Researcher: The target is a DUF6455 domain-containing protein from Hyphomicrobiales. Where does the starting minibinder sit on it?

Target: MFSIRNLFDHSGNQLLFQAMLDKLGLRQAILTRHNSGTVMRRAEERCAECGREESCRIWLDEMDEPIEAPRFCRNHDLFERLKHDIEAEELLQTAR

Starting binder: NLAIIIIQILREAAEKAIRKLEKQLKKVRERRERRRERARERGGLSEEAERAFREMEAEDEEQERRLRARIRAIREDFLEAVAFILLIAAHLA

Predicted starting complex, target first:
């Protein structure tokens, strides 16, 4: 059962994390990982500790068609790994 | 001859990769210009907002540098591969 309390319990930073996933086009990549639940939880924890909420909101509003998350983002390495996964999958599909 | 065919395949792959990177470079340049134009119309930003804009500009500048370096590297790798292929072809002749 989807829990709305779970969304509100994680603060506005959880909403920013979700917006970043969508902005970067990485939502499906993270959801299809073998350990997606653990990856998602740890990513949300890093976002809750970030302290740069205003900067993140501004970045999301101002950056058009970004290919990379902002350098201050504590999930930057995660996002780069997810981009790599997508590129690898696309290469395999092209070879078929 | 086989060497020429291999070189043409490599050239086409390199050109495709470079076109993708040049498209990304153009997008970065265009968003930097749009951001500058919008900044002329802004007044009274908070200190964190000013920091965010400075960081975005610095990151885009670095991204342009990386993209140009990747394009240069692809060209250099292609030329090195051509030289190697021609050396092997000359040895077998």
């Amino acid at each position: 059962m989807f829990s709305i309390r779970n969304l509100f319990d994680h603060s506005g930073n959880q909403l920013l994390f979700q917006a970043m996933l969508d902005k970067l086009g990485l939502r499906q990549a993270i959801l299809t990982r073998h350990n997606s639940g653990t990856v998602m939880r740890r990513a949300e924890e890093r976002c809750a500790e970030c302290g740069r909420e205003e900067s993140c909101r501004i970045w999301l509003d101002e950056m058009d068609e970004p290919i990379e998350a902002p350098r201050f983002c504590r999930n930057h390495d995660l996002f780069e790994r997810l981009k790599h996964d997508i590129e690898a999958e696309e290469l395999l599909q092209t070879a078929r | 001859n086989l060497a020429i065919i291999i070189i043409q395949i490599l050239r086409e792959a390199a050109e495709k990769a470079i076109r993708k990177l040049e498209k990304q470079l153009k997008k970065v340049r265009e968003r930097r210009e749009r951001r500058r134009e919008r900044a002329r119309e802004r007044g009274g930003l908070s200190e964190e907002a000013e920091r965010a804009f400075r960081e975005m500009e610095a990151e885009d500048e670095e991204q342009e540098r990386r993209l140009r370096a990747r394009i240069r590297a692809i060209r250099e790798d292609f030329l090195e591969a051509v030289a190697f292929i021609l050396l092997i072809a000359a040895h077998l002749a």

Modeller: Its two helices cover a target helix and the following loop, where hydrophobic I58, W59, M63 and I67 lie among acidic residues and two arginines. All structures and binding effects here are computed, not measured. Each variant mutates the parent, the best binder so far, and is compared with it.

Researcher: What does R31→E + A52→V do?

Modeller: It is predicted to improve binding greatly and becomes the parent. In helix 1, E31 keeps the backbone hydrogen bond to target D64 and adds one to E65, despite the nearby negative charge. In helix 2, valine extends the packing on target S55 and I58 to W59. Either mutation could account for the gain.

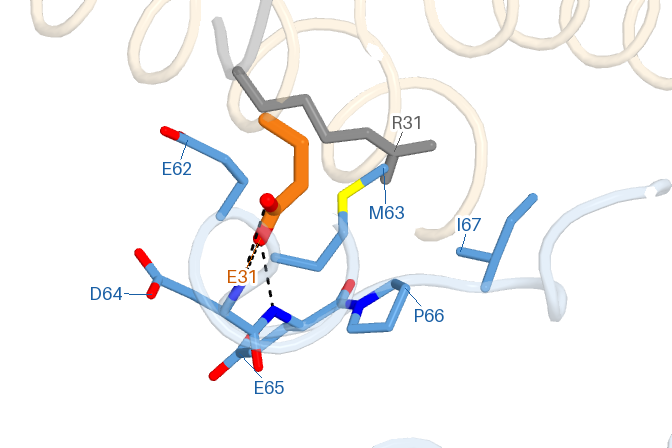
R31→E beside target M63, D64 and E65, with the old side chain gray, the new one orange and target residues blue. Throughout, dashed lines are the polar contacts of just the one model drawn; the description keeps to bonds found in a majority of the models.

Researcher: And K20→E + L67→Y?

Modeller: It scores far below the parent. Position 20 in helix 1 loses its salt bridge to target E90. The tyrosine rests against target I67, but binder V28 loses its contact there.

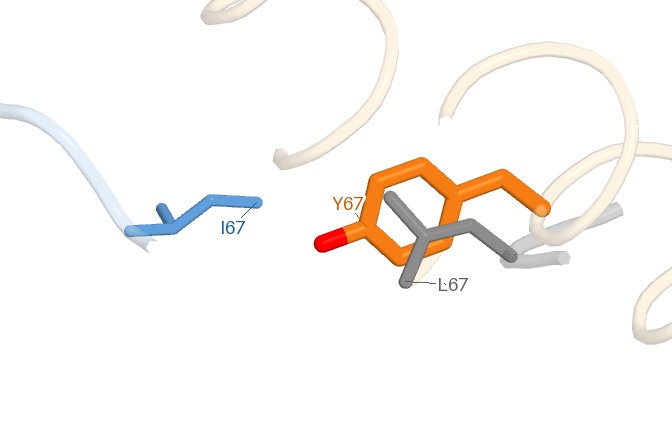
L67→Y beside target I67.

Researcher: K16→Y + E55→Y?

Modeller: It is expected to reduce affinity greatly. In the parent, K16 grazes target T94 and E55 pairs with target R52. Losing that charge pair may matter, but the variant cannot be placed reliably, so its contacts are unknown.

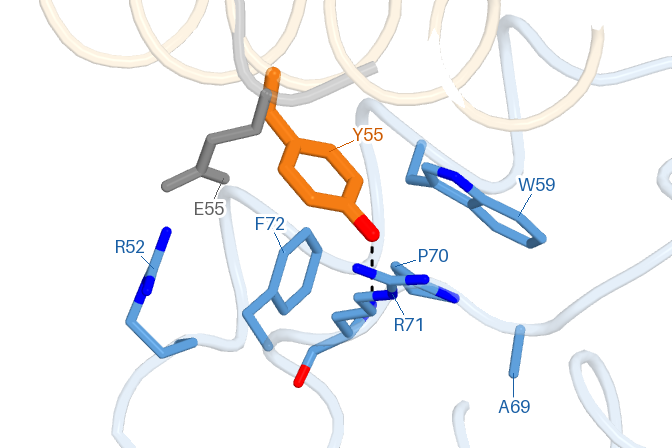
E55→Y with target R52, W59 and R71.

Researcher: What about A13→V + E30→R?

Modeller: It is superior by the score and is carried forward. Position 13 still makes no stable contact, while position 30 now brushes target E65. Binder R35 gains contact with target E62, though R34 loses its bridge to target D64. Replacing an acid with a base plausibly suits this acidic loop.

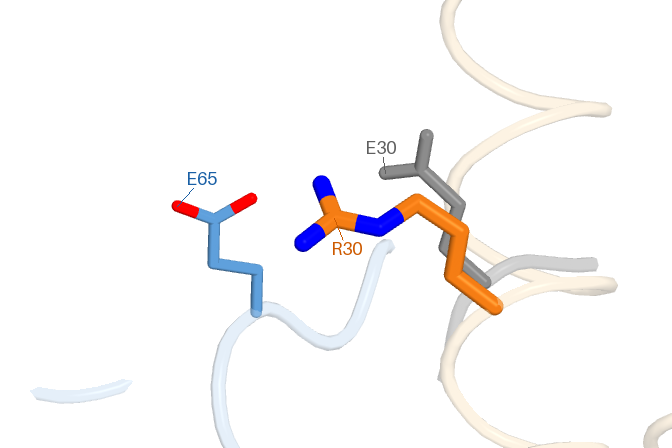
E30→R beside target E65.

Researcher: E48→D + E55→S?

Modeller: This is predicted to impair binding severely. Both helix 2 glutamates lose their salt bridges to target R52. Aspartate keeps the charge but seems too short, also giving up the hydrogen bond to target S55.

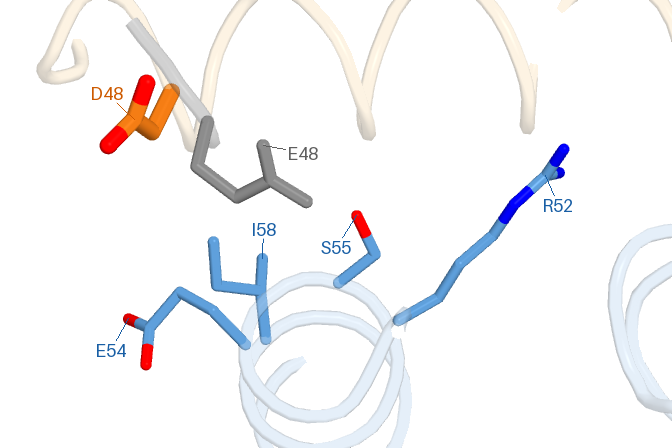
E48→D with target R52, E54, S55 and I58.

Researcher: L21→S + Q24→R?

Modeller: It scores about level with the parent, which stays. Neither residue at 21 engages the target, and arginine at 24 lies against target I67 as glutamine does.

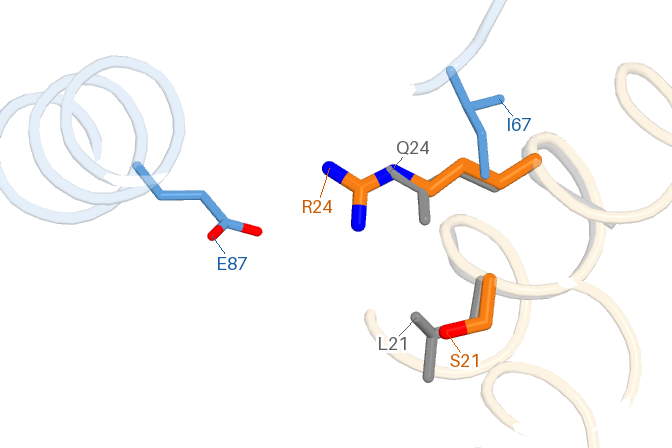
Q24→R and L21→S with target I67 and E87.

Researcher: How does R38→K + E48→P fare?

Modeller: It is far inferior by the score. Lysine keeps the salt bridge to target E62 but loses arginine's backbone hydrogen bond. Proline gives up the links to target R52, S55 and I58, retaining only contact with E54.

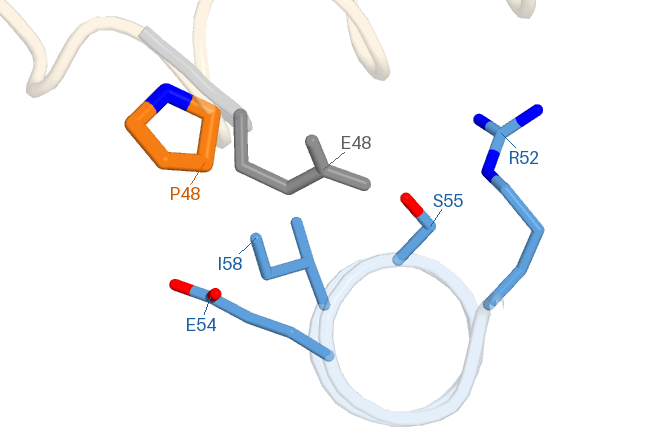
E48→P with target R52, E54, S55 and I58.

Researcher: M56→F + E62→W?

Modeller: Affinity is expected to fall sharply. Methionine spans target W59, E62 and M63, whereas the stiffer phenylalanine meets only W59. Replacing the binder's own E62 trades a salt bridge to target R71 for packing.

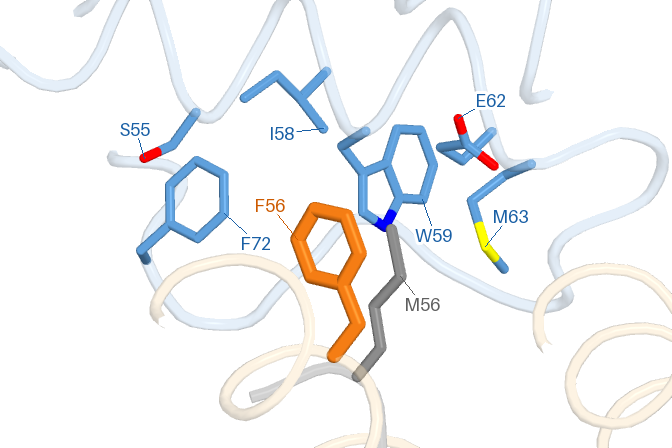
M56→F with target W59, E62 and M63.

Researcher: A49→T + V52→I?

Modeller: It scores below the parent. Threonine, like alanine, only skims target I58. Isoleucine loses target W59, and binder E48 loses its bridge to target R52, suggesting that the added bulk shifts helix 2.

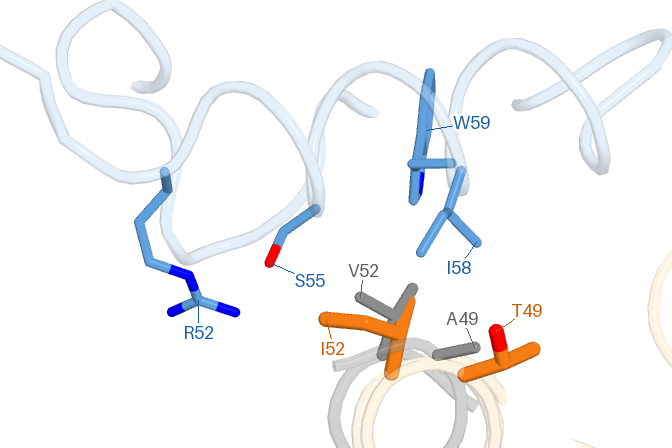
V52→I and A49→T with target S55, I58 and W59.

Researcher: R34→M + A49→Y?

Modeller: This is predicted to impair binding. Methionine cannot donate arginine's hydrogen bond to the backbone of target E62. Tyrosine reaches target I58 and E62, but may displace binder R35 and F53, which both lose contact with that glutamate.

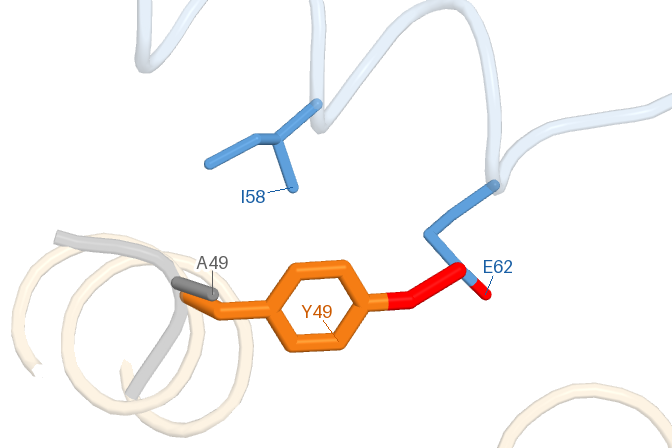
A49→Y beside target I58 and E62.

Researcher: What happens with E12→R + K20→M?

Modeller: It is expected to enhance affinity and becomes the parent. Position 12, previously unengaged, hydrogen-bonds to the backbone of target T94. Where this parent's lysine only grazes target E87 and E90, methionine packs against both and L91. Binder V13 and K16 also gain packing, so helix 1 appears better seated on the target's C-terminal helix.

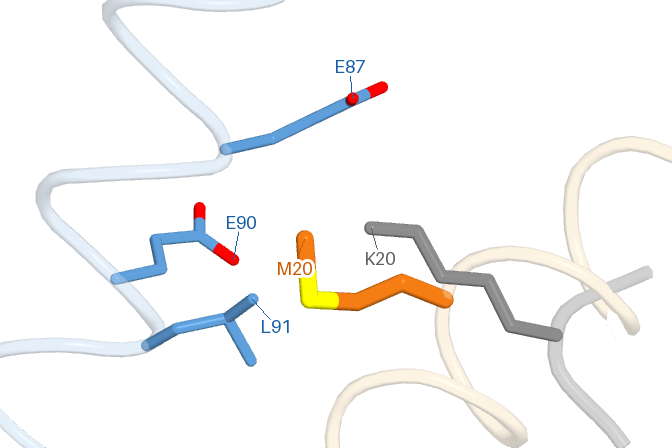
K20→M with target E87, E90 and L91.

Researcher: E31→H + M56→D?

Modeller: It scores far below the parent. Histidine keeps both backbone hydrogen bonds to the target loop, but aspartate hardly reaches target W59 and M63. Replacing methionine with a charge on that hydrophobic patch is a likely cost.

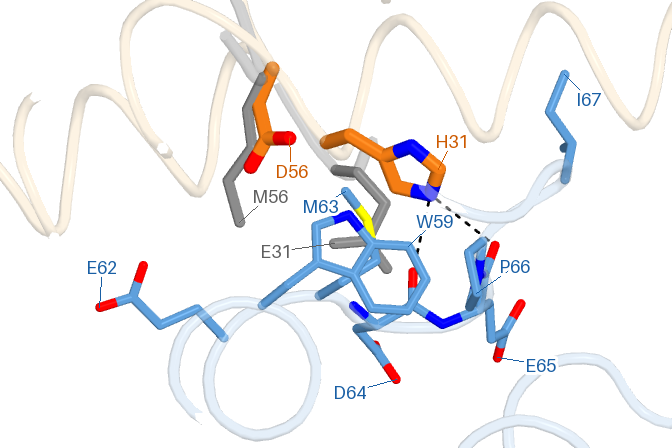
E31→H and M56→D with target W59, M63, D64 and E65.

Researcher: R12→S + Q24→F?

Modeller: It is inferior by the score. Serine loses the hydrogen bond to target T94. Phenylalanine contacts target I67 and E87 but cannot reproduce glutamine's hydrogen bond to the latter.

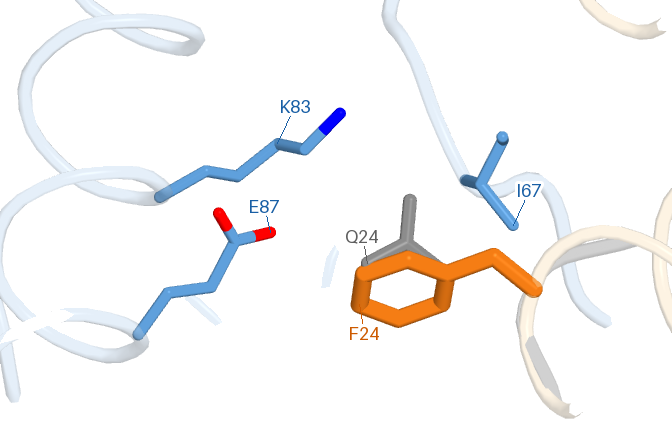
Q24→F with target I67, K83 and E87.

Researcher: Q24→G + E59→F?

Modeller: Predicted binding is essentially unchanged, so the parent stays. Glycine loses the bond to target E87 and most contact with I67. Phenylalanine exchanges packing and a backbone bond at target R71 for packing on E68. A new hydrogen bond from binder Q63 to target E68 may compensate.

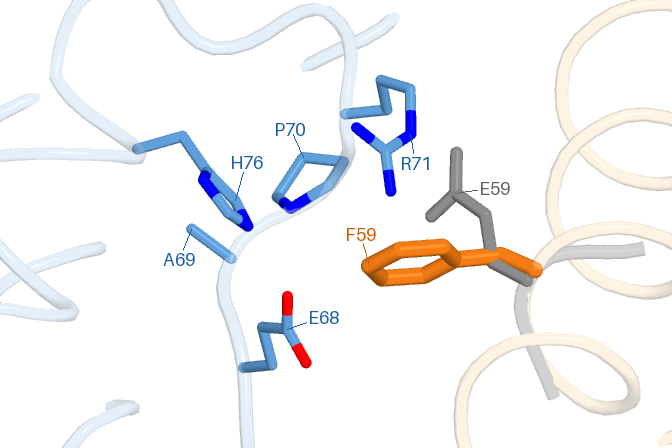
E59→F with target E68 and R71.

Researcher: And A49→G + V52→L?

Modeller: It scores about the same and is not kept. Glycine loosens the contact with target I58, but leucine preserves valine's packing against target S55, I58 and W59.

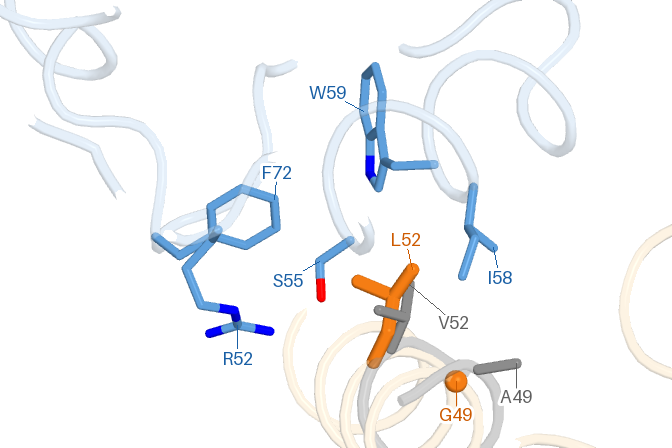
V52→L and A49→G with target S55, I58 and W59.

Researcher: M56→Q + E59→D?

Modeller: Expected affinity hardly moves, and the parent remains. Glutamine, uncharged and similar in length to methionine, still meets target M63 and now hydrogen-bonds to W59. Aspartate keeps glutamate's contacts with target R71.

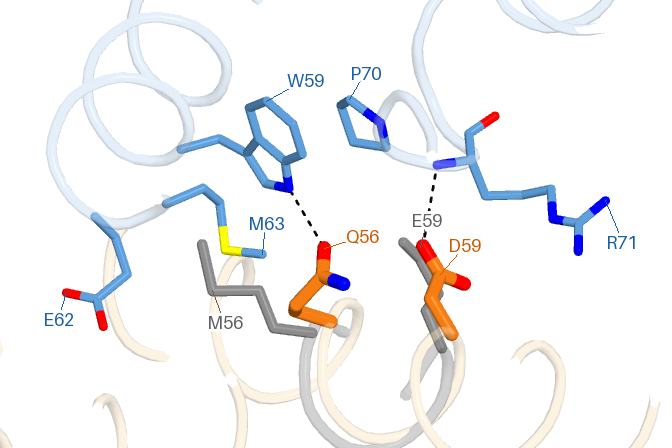
M56→Q and E59→D with target W59, M63 and R71.

Researcher: R12→H + R42→E?

Modeller: It is predicted to impair binding greatly. Histidine loses the backbone bond to target T94. In the binder's loop, reversing the charge at 42 removes a salt bridge to target E62. Either loss could dominate.

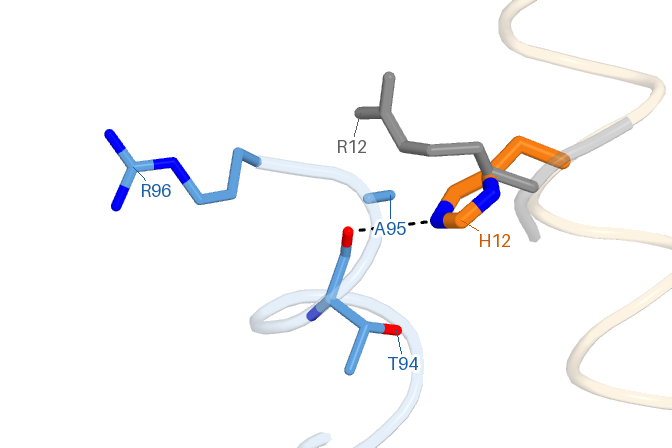
R12→H with target T94, A95 and R96.

Researcher: What about R30→E + E31→R?

Modeller: The swap is far inferior by the score. Position 30 loses the salt bridge it makes to target D64 in this parent, and position 31 loses its bond to that residue's backbone. Binder R12 and V13 also lose contacts. Net charge is unchanged, so placement seems to matter.

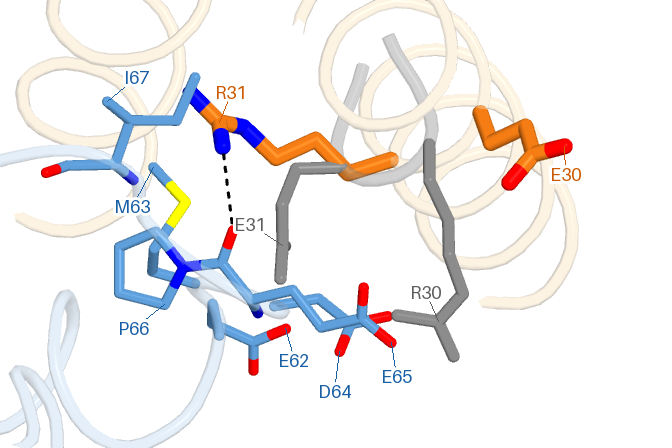
E31→R and R30→E with target M63, D64 and E65.

Researcher: V13→L + E31→R?

Modeller: It scores far below the parent. Leucine loses valine's packing against target L91, T94 and A95, and arginine again lacks the backbone bond to target D64. The repetition casts suspicion on R31, though neither variant isolates it.

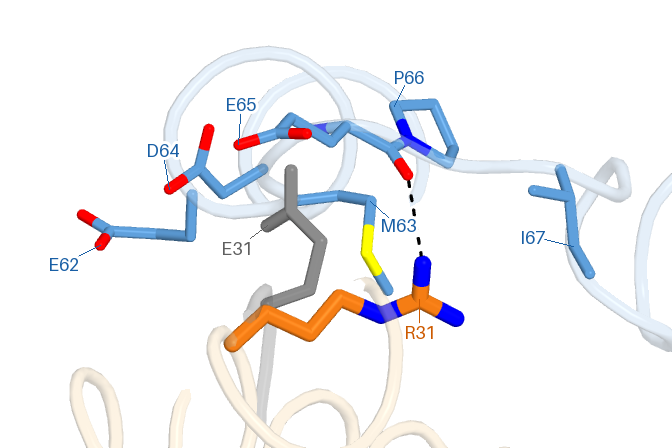
E31→R beside target loop residues E62 to I67.

Researcher: Which design is best overall?

Modeller: The one carrying E12→R + A13→V + K20→M + E30→R + R31→E + A52→V. It scores far above the start, with a confidently predicted interface.

Final binder: NLAIIIIQILRRVAEKAIRMLEKQLKKVRRERERRRERARERGGLSEEAERVFREMEAEDEEQERRLRARIRAIREDFLEAVAFILLIAAHLA

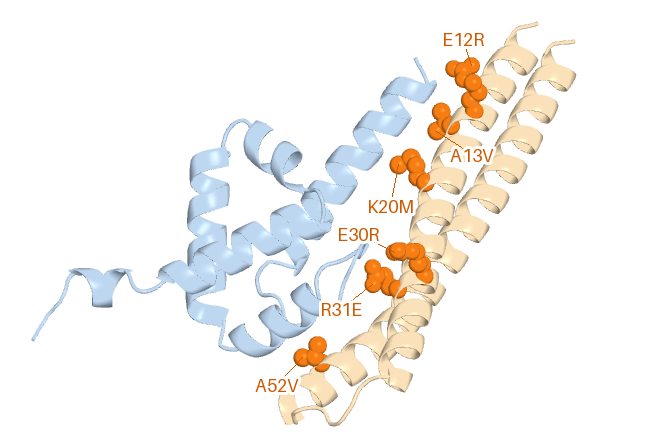
The final complex, with the target pale blue, the binder pale orange and mutated side chains as orange spheres.

Researcher: What does this target want from a binder?

Modeller: The predictions favor covering three regions, although paired mutations leave individual contributions uncertain. Against the target's C-terminal helix, they favor binder R12 as a long hydrogen-bond donor, with compact V13 and flexible M20 for hydrophobic packing.

Around target E62 and D64, they favor arginines at binder positions 30, 34, 38 and 42, but glutamate at 31, which bonds to the loop backbone.

In binder helix 2, they favor glutamates at 48 and 55 to reach target R52, a small residue at 49, and valine or leucine at 52 against target W59. Position 56 suits a flexible, uncharged methionine or glutamine. Binder positions 21, 24 and 59 appear more tolerant.

The predictions argue against shortening binder R12, E48 or E55, placing acids at 20, 30, 42 or 56, and using leucine at 13, arginine at 31, isoleucine at 52 or aromatic rings at 49, 55 or 56.